Interviewer: The target is a MoaD/ThiS family protein from Bacillota, possibly just one domain of it: MAKVKFLPPLNQKTTKELFEIEADTLLELCLLLMEKFRLPNTLFFSPCGGLSKDIVILVNRRNAHTLKGLETDLNQDTEVLVMRYFVGG

The starting binder is a 117-residue nanobody: QVQLVESGGGLVQPGGSLRLSCAASRSDSSLYYFGWYRQAPGKERESVASHVYKNHIFYADSVKGRFTISRDNAKNTVYLQMNSLKPEDTAVYYCTTISSYSYPFSWGQGTQVTVSS

Predicted structure:
């Protein structure tokens, strides 16, 4: 079970609590989060494939883009932070 | 890319039933997700039902108890059984899948469901 936390402001549409979910890859995790919290698929997934450019996902404090992206493996010791890219201008 | 073909839409009276089918052109270990969405005129496309990895199944509150998603892995086909249909269920229904970590969501062309007297 990976441990997941959403950061503001995304946690206003989902949950502010840390929770656990069973997923073997980041792809599976994103699909489960999308459906569990009824989020649009464009939040997580690019129209061109892969992770959306508007979301930041840290897997054990590393950006998923520096790992295997959606193919990144998860396990019971994995910590995942999910936030939207904040556009400050 | 996975090709998706929906079928089974039509005109039905309130209280009636329809079964939608969505055939995928291939099956492999990267097929983690099947979903049904619908879009009524003037409204945003909304998720109706989905089947995610390890048999996680989700339904919109408006269809829970009336609609059932199922999958036939041997035929690479996903079904949406729609019972107790209401006029509010009138929409174009789309199936969708993600078949690879690098592919975008694949969408079918949609099938019209009309619930009217």
């Amino acid at each position: 079970m990976a441990k997941v936390k959403f950061l503001p402001p995304l946690n206003q549409k989902t949950t502010k609590e840390l929770f656990e979910i069973e997923a073997d890859t980041l792809l599976e995790l994103c699909l489960l989060l999308m459906e569990k919290f009824r989020l649009p698929n464009t939040l997580f997934f690019s129209p061109c494939g892969g992770l959306s450019k508007d979301i930041v996902i840290l897997v054990n404090r590393r950006n998923a883009h520096t790992l295997k992206g959606l193919e990144t493996d998860l396990n019971q010791d994995t910590e995942v932070l999910v936030m939207r890219y904040f556009v400050g201008g | 890319q996975v090709q998706l073909v929906e079928s089974g839409g039509g005109l039905v009276q309130p209280g009636g039933s329809l079964r939608l089918s969505c055939a995928a052109s291939r099956s492999d270990s990267s097929l983690y997700y099947f979903g049904w969405y619908r879009q009524a005129p003037g409204k945003e496309r909304e998720s109706v039902a989905s089947h995610v990895y390890k048999n996680h199944i989700f339904y919109a509150d408006s269809v829970k108890g009336r609609f059932t998603i199922s999958r036939d892995n041997a035929k690479n086909t996903v079904y949406l059984q729609m019972n107790s249909l209401k006029p509010e269920d009138t929409a174009v229904y789309y199936c969708t899948t993600i078949s690879s970590y690098s592919y975008p969501f694949s969408w079918g062309q949609g099938t019209q469901v009309t619930v009217s007297s």

With residues numbered sequentially along each chain, how does it sit?

Designer: All the structures and outcomes here are computed, not measured. The binder's CDR1 and CDR2 lie along a target helix carrying Leu27, Leu31, Leu32, Met34 and Glu35. Binder Tyr33 and Ser50 both hydrogen-bond to that glutamate, while binder Lys54 forms a salt bridge with target Asp24. CDR3 reaches over to the target loop running from Phe45 to Gly49.

Interviewer: The first mutant combines V52I and P104R. Binder Val52 rests against target Leu31 and Leu32, and binder Pro104 against target Pro47, Cys48 and Gly49. Does the pair weaken the interaction?

Designer: No, it is predicted to tighten, and this mutant becomes the current lead. Ile52 keeps both leucines and extends to target Glu35, while Arg104 hydrogen-bonds to the backbone of Cys48. Binder Ser47, Tyr53 and Tyr103 also gain hydrogen bonds, to target Glu35, Glu28 and Gly50 respectively. Either mutation, or both, could be responsible.

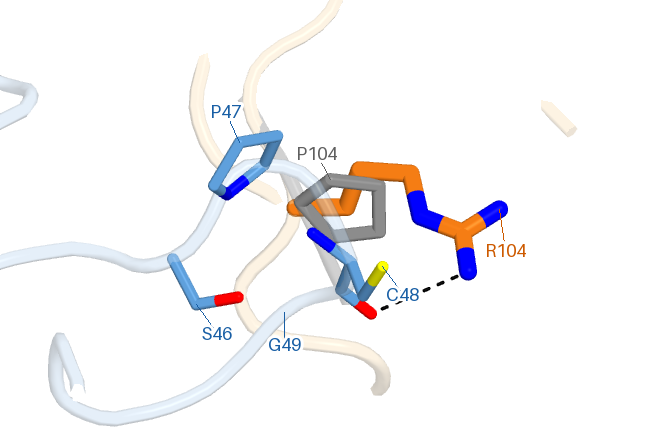
P104R beside target Pro47, Cys48 and Gly49, with the old side chain gray, the new one orange and target residues blue. Here and below, any dashes link polar atoms that lie close in one sampled model; the description keeps to bonds found in a majority of the models.

Interviewer: Binder Phe105 sits against target Met34, Asn41 and Phe45. Does binding get worse or better with F105Y?

Designer: Worse, according to the prediction. Tyrosine keeps Asn41 and Phe45 but loses Met34, and the new hydrogen bonds from binder Ser47 and Tyr53 disappear. The added hydroxyl probably fits poorly in this largely nonpolar spot.

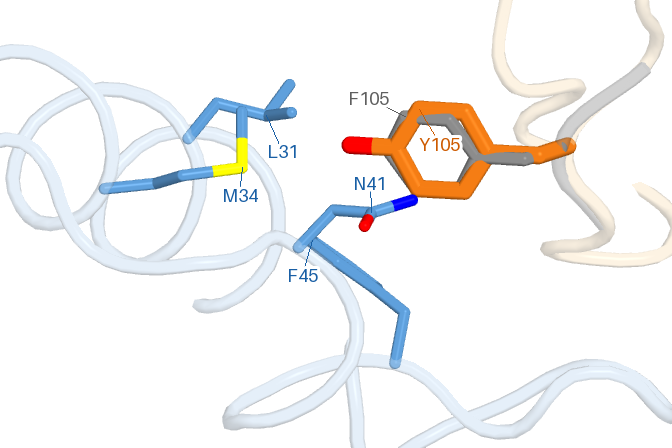
F105Y with target Met34, Asn41 and Phe45.

Interviewer: Next come I98D and Y103G. In the current lead, binder Ile98 contacts target Phe45. Binder Tyr103 lies against target Leu27, Leu70 and Glu71, hydrogen-bonding to Glu71 and, backbone to backbone, to Gly50. Do these mutations reduce binding?

Designer: Yes, they are predicted to reduce it. Asp98 only grazes Leu27, and Gly103 makes just glancing contacts, with neither hydrogen bond. Placing a charge near hydrophobic residues and removing a well-connected ring could each be costly, and this mutant cannot separate them.

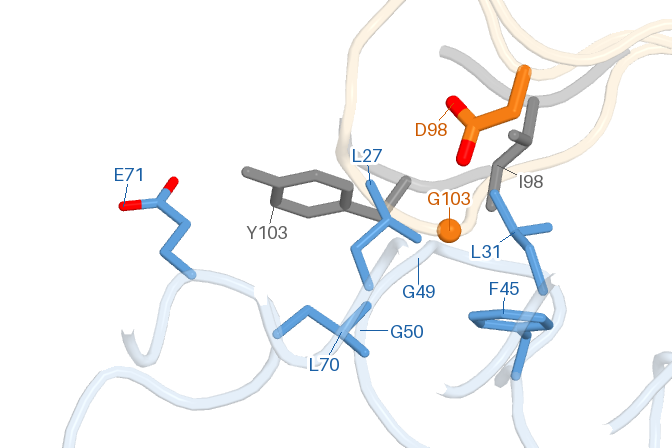
I98D and Y103G amid target Leu27, Phe45, Gly50, Leu70 and Glu71.

Interviewer: Does I98R, replacing that isoleucine beside target Phe45, weaken the interaction?

Designer: Yes, the predicted interaction is far weaker. Arginine does reach target Leu27 and Phe45, and hydrogen-bonds to the backbone of Gly49. But binder Tyr103 loses its hold on Leu27 and its backbone bond to Gly50. I infer that a long, charged side chain suits this hydrophobic patch badly and disturbs its neighbour.

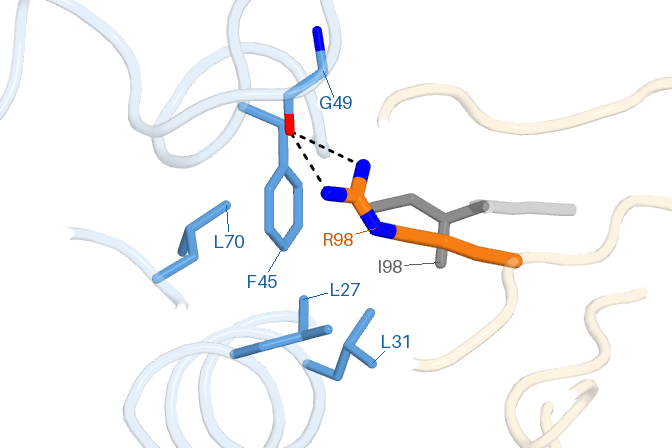
I98R near target Leu27, Phe45 and Gly49.

Interviewer: Binder Phe58 covers target Leu32, Glu35 and Lys36, and Phe105 has its three partners around Met34. Is binding worse or better with F58Q and F105W together?

Designer: The prediction comes out worse. Gln58 hydrogen-bonds to the backbone of Lys36 but gives up Leu32. Trp105 keeps the phenylalanine's partners and adds target Leu31, while binder Tyr53 and Lys54 lose packing against target Glu28. Lost hydrophobic cover at 58 or excess bulk at 105 could explain it.

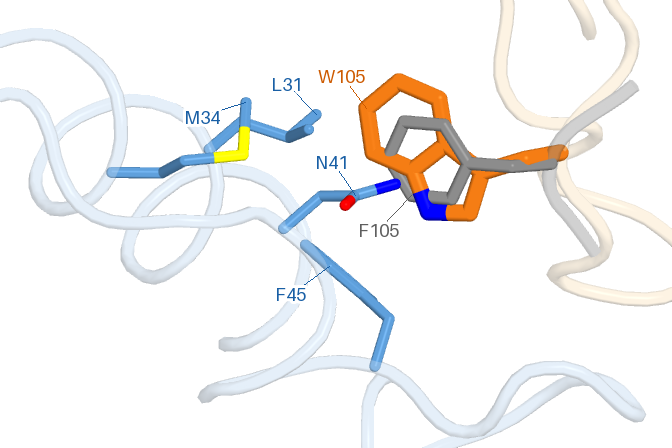
F105W with target Leu31, Met34, Asn41 and Phe45.

Interviewer: In CDR1, binder Tyr32 leans on target Leu27. Does Y32P reduce binding?

Designer: No, it increases predicted binding, so this mutant is now the current lead, carrying V52I and P104R along. Proline only brushes target Leu27 and Leu31, and binder Ser47 loses its hydrogen bond to Glu35, so the contacts don't explain the gain. Proline restricts the backbone and might steady the loop, but that is conjecture.

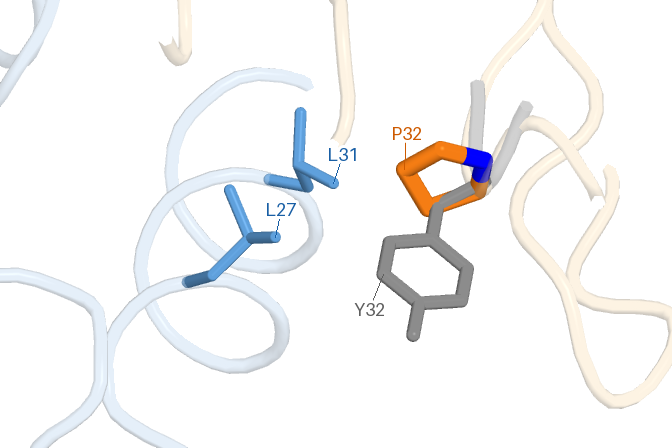
Y32P beside target Leu27 and Leu31.

Interviewer: Does I98L, another replacement for the isoleucine touching target Phe45, weaken the interaction?

Designer: No, in the model it is essentially unaffected, and the current lead keeps Ile98. Leucine retains Phe45 and adds target Leu31. Set beside the charged replacements, this suggests that the position wants a medium-sized hydrophobic side chain and tolerates different branching.

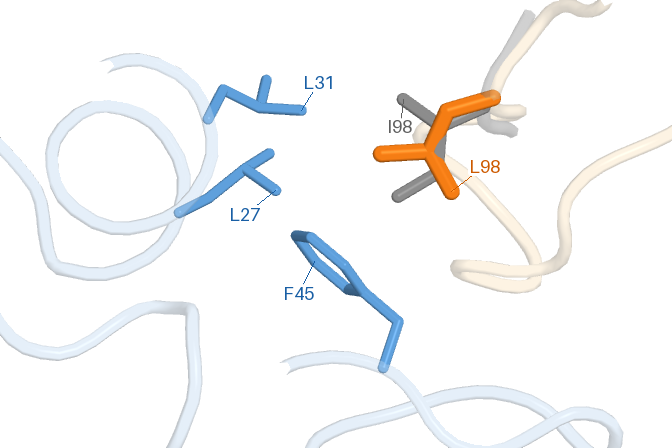
I98L with target Leu27, Leu31 and Phe45.

Interviewer: Binder Tyr53 rests against target Glu28. Does binding get worse or better with Y53D?

Designer: Most likely neither, going by the prediction, so Tyr53 stays. Aspartate makes no lasting contact with the target, while binder Pro32 and Ile98 settle against target Leu31. The ring seems to contribute little, and the shorter aspartate may stay far enough from Glu28 to avoid much repulsion.

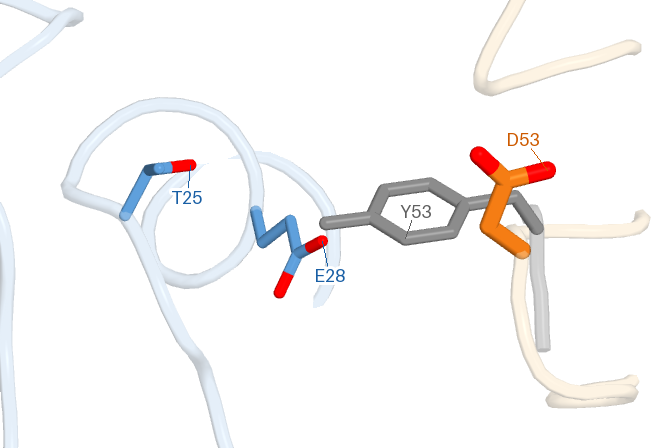
Y53D near target Thr25 and Glu28.

Interviewer: Now take Y53Q with F105I, changing both the binder tyrosine on target Glu28 and the phenylalanine on target Met34, Asn41 and Phe45. Does that reduce binding?

Designer: Yes, the computed binding drops. Gln53 hardly reaches Glu28, and Ile105 keeps only Phe45. Since position 53 tolerates aspartate, I suspect the loss of the ring at 105, although the two mutations aren't separated here.

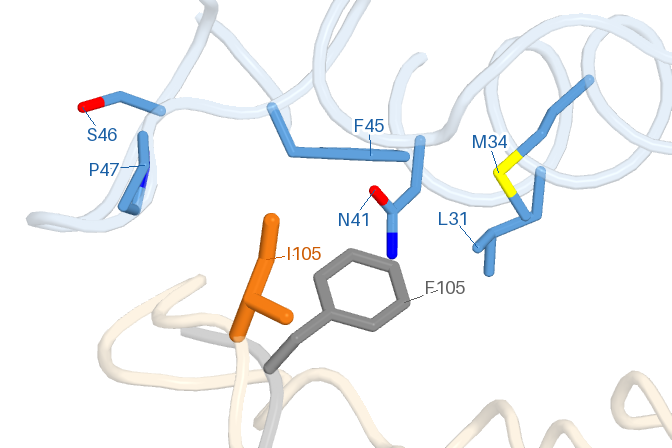
F105I with target Met34, Asn41 and Phe45.

Interviewer: Binder Tyr33 lies across target Leu31, Met34 and Glu35, and hydrogen-bonds to Glu35. Does Y33E weaken the interaction?

Designer: Yes, it is predicted to weaken it greatly. Glutamate still touches Leu31, but Met34 and the hydrogen bond are lost, and its negative charge sits close to that of Glu35. Repulsion probably compounds the loss of a side chain that serves both the nonpolar and acidic parts of the helix.

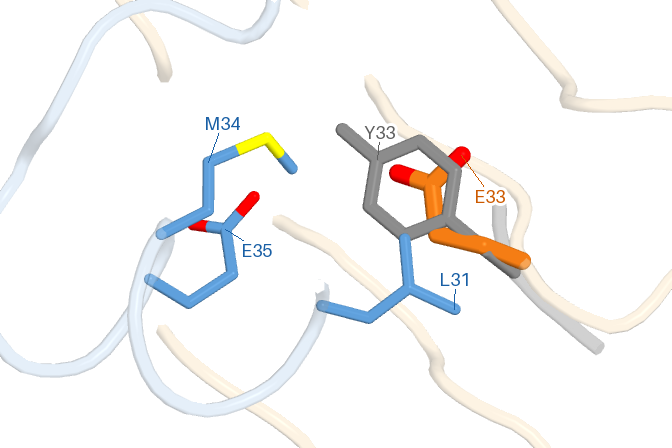
Y33E with target Leu31, Met34 and Glu35.

Interviewer: Binder Arg104 contacts target Cys48, and Phe105 remains against target Met34, Asn41 and Phe45. Is binding worse or better with R104F plus F105Y?

Designer: Much worse, as modelled. Phe104 still touches Cys48, Tyr105 again misses Met34, and binder Ser47 loses a backbone hydrogen bond to target Arg38. F105Y is already unfavorable alone in the earlier lead. The steeper fall hints that losing arginine matters too, though the background has also changed.

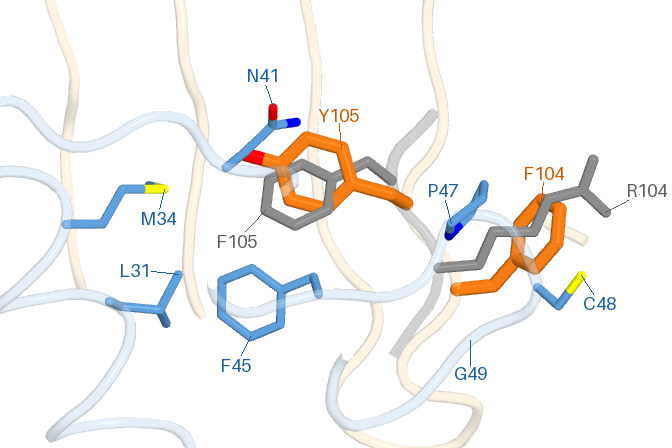
R104F and F105Y near target Met34, Asn41, Phe45 and Cys48.

Interviewer: F105G removes the side chain from those same three partners altogether. Does it reduce binding?

Designer: Yes, predicted binding falls sharply. Glycine has no stable contact with the target, and the bond from binder Ser47 to target Arg38 goes too. As a single mutation, it is good evidence that the ring supplies important packing, though glycine's flexibility may add to the cost.

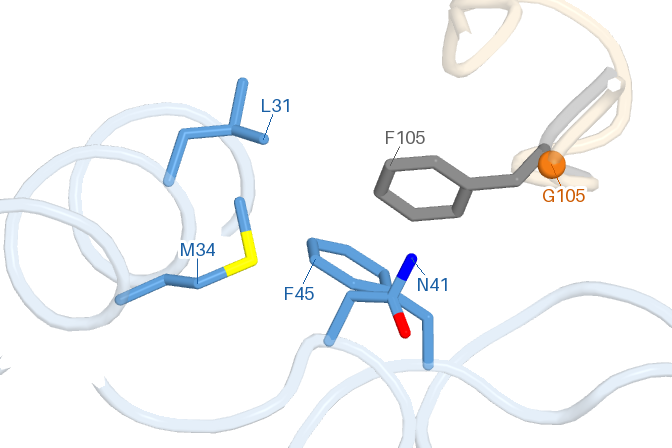
F105G with target Leu31, Met34, Asn41 and Phe45.

Interviewer: Binder Ser50 touches target Glu35 and hydrogen-bonds to it. Does S50Y weaken the interaction?

Designer: Yes, the modelled interaction is much weaker. Tyrosine touches Glu35 without making the hydrogen bond. Binder Ile52 loses Glu35 and binder Ser47 loses Arg38, though binder His56 gains a hydrogen bond to target Glu28. There is probably room only for a small residue here, with serine holding its hydroxyl at the right distance.

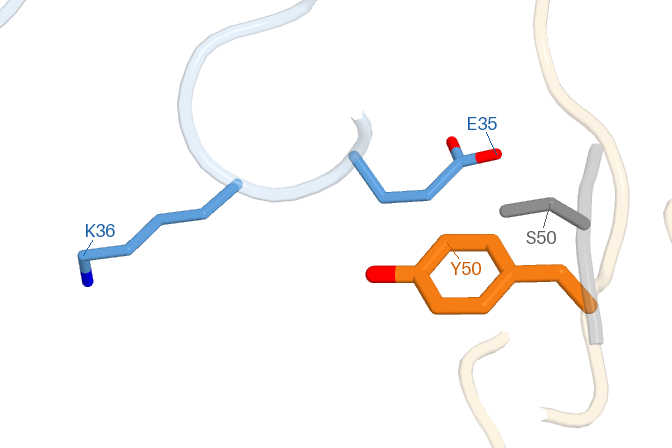
S50Y beside target Glu35 and Lys36.

Interviewer: What about F105T, putting threonine where the ring meets target Met34, Asn41 and Phe45? Worse or better?

Designer: Far worse, in the prediction. Threonine only skims Asn41 and Phe45, and binder Tyr33 loses its packing against target Glu35. A short, partly polar side chain apparently cannot span the surface that phenylalanine covers.

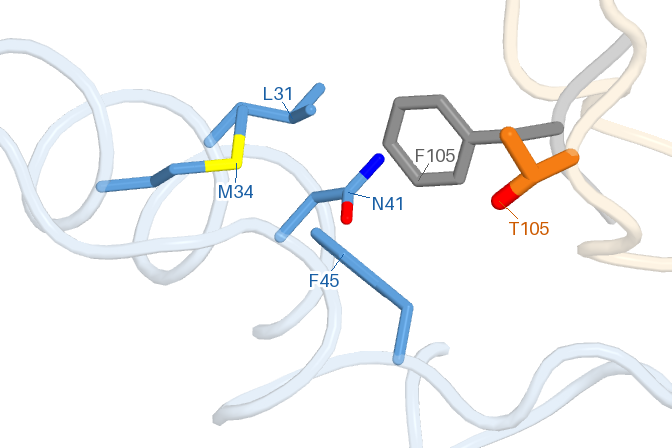
F105T with target Met34, Asn41 and Phe45.

Interviewer: Binder Ile52 contacts target Leu31, Leu32 and Glu35, while binder Tyr59 has only a fleeting contact with target Arg38. Do I52P and Y59G together reduce binding?

Designer: Yes, a large reduction is predicted. Pro52 keeps all three partners and Gly59 has no consistent contact, so the direct changes explain little. However, binder Lys54 loses a salt bridge with target Glu28. Either proline's rigidity or glycine's freedom might reshape CDR2.

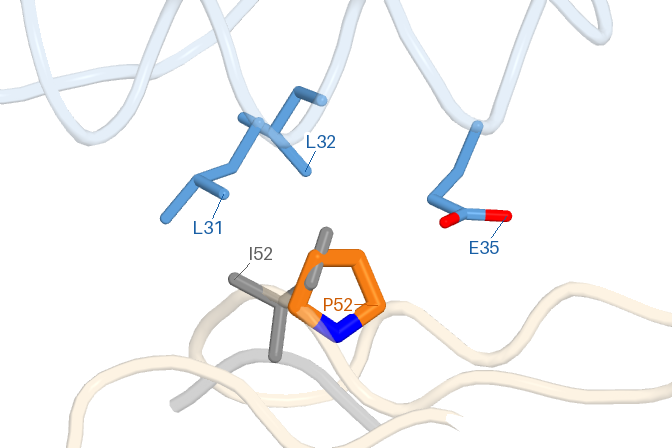
I52P with target Leu31, Leu32 and Glu35.

Interviewer: S50K replaces the serine bonded to target Glu35, and comes with F105Y at the ring touching target Met34, Asn41 and Phe45. Does this pair weaken the interaction?

Designer: Yes, the prediction is far poorer, and the binder cannot be placed reliably enough to describe contacts. Lysine might seem a natural partner for glutamate, but like tyrosine it may be too large for position 50. With F105Y also present, it can't take all the blame.

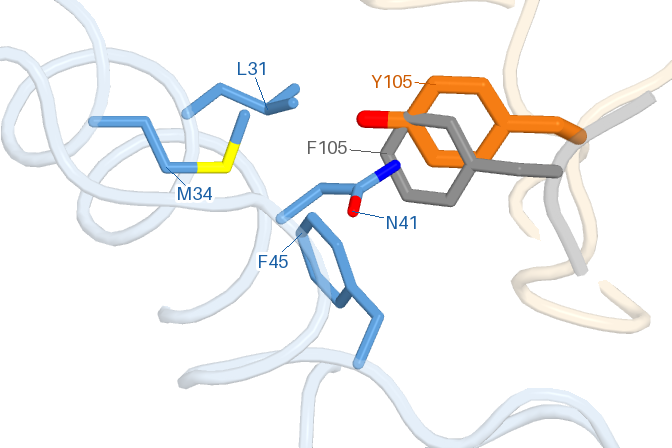
F105Y, modelled together with S50K, shown with target Met34, Asn41 and Phe45.

Interviewer: Binder Ser102 sits at the edge of target Gly49 and Gly50, scarcely in contact. Does binding get worse or better with S102G?

Designer: Most likely neither: the prediction is about the same, and the current lead keeps Ser102. Glycine forms a backbone-to-backbone hydrogen bond with Gly50, yet brings no clear gain. The serine side chain seems dispensable.

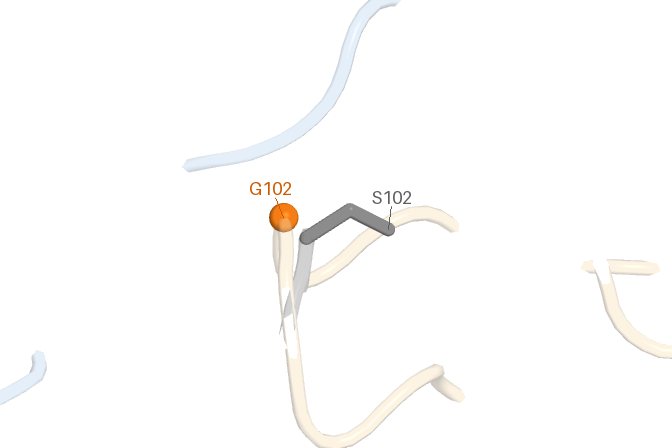
S102G, with no target residue close enough to be drawn.

Interviewer: Which design comes out best overall?

Designer: The one carrying Y32P, V52I and P104R. Its predicted binding is far better than that of the start, although the modelled interface is only moderately certain. Its sequence is: QVQLVESGGGLVQPGGSLRLSCAASRSDSSLPYFGWYRQAPGKERESVASHIYKNHIFYADSVKGRFTISRDNAKNTVYLQMNSLKPEDTAVYYCTTISSYSYRFSWGQGTQVTVSS

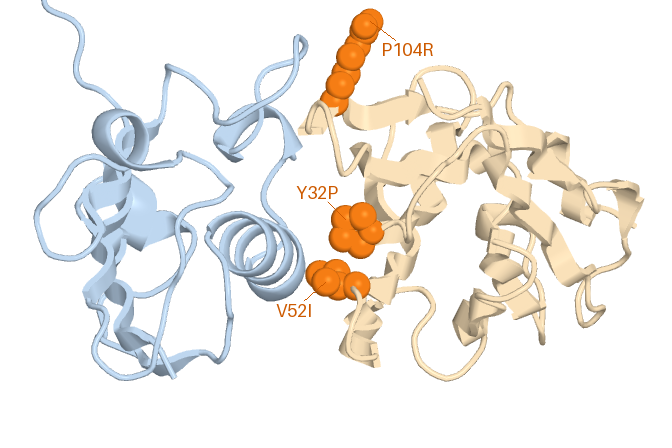
The whole final complex, with the target pale blue, the binder pale orange and side chains that differ from the start as orange spheres.

Interviewer: So what does this target want from a binder?

Designer: The predictions favor hydrophobic cover for the helix and neighbouring Phe45, with well-placed hydroxyls for Glu35. On the binder, that means tyrosine at 33 to cover the helix and bond to Glu35, and a small serine at 50 as the second donor. Position 105 does best with phenylalanine, spanning target Met34, Asn41 and Phe45, and position 98 with isoleucine or leucine.

Proline at 32 is favored for unclear reasons, and Ile52 and Arg104 are favored as a pair. Phe58 and Tyr103 look worth keeping, although each is changed only alongside another mutation. Positions 53 and 102 appear more forgiving.

The predictions argue against an acid at 33 facing target Glu35, bulk at 50, charge at 98, and shrinking the ring at 105 or giving it a hydroxyl. An extra contact or hydrogen bond counts for little if it unsettles the packing around it.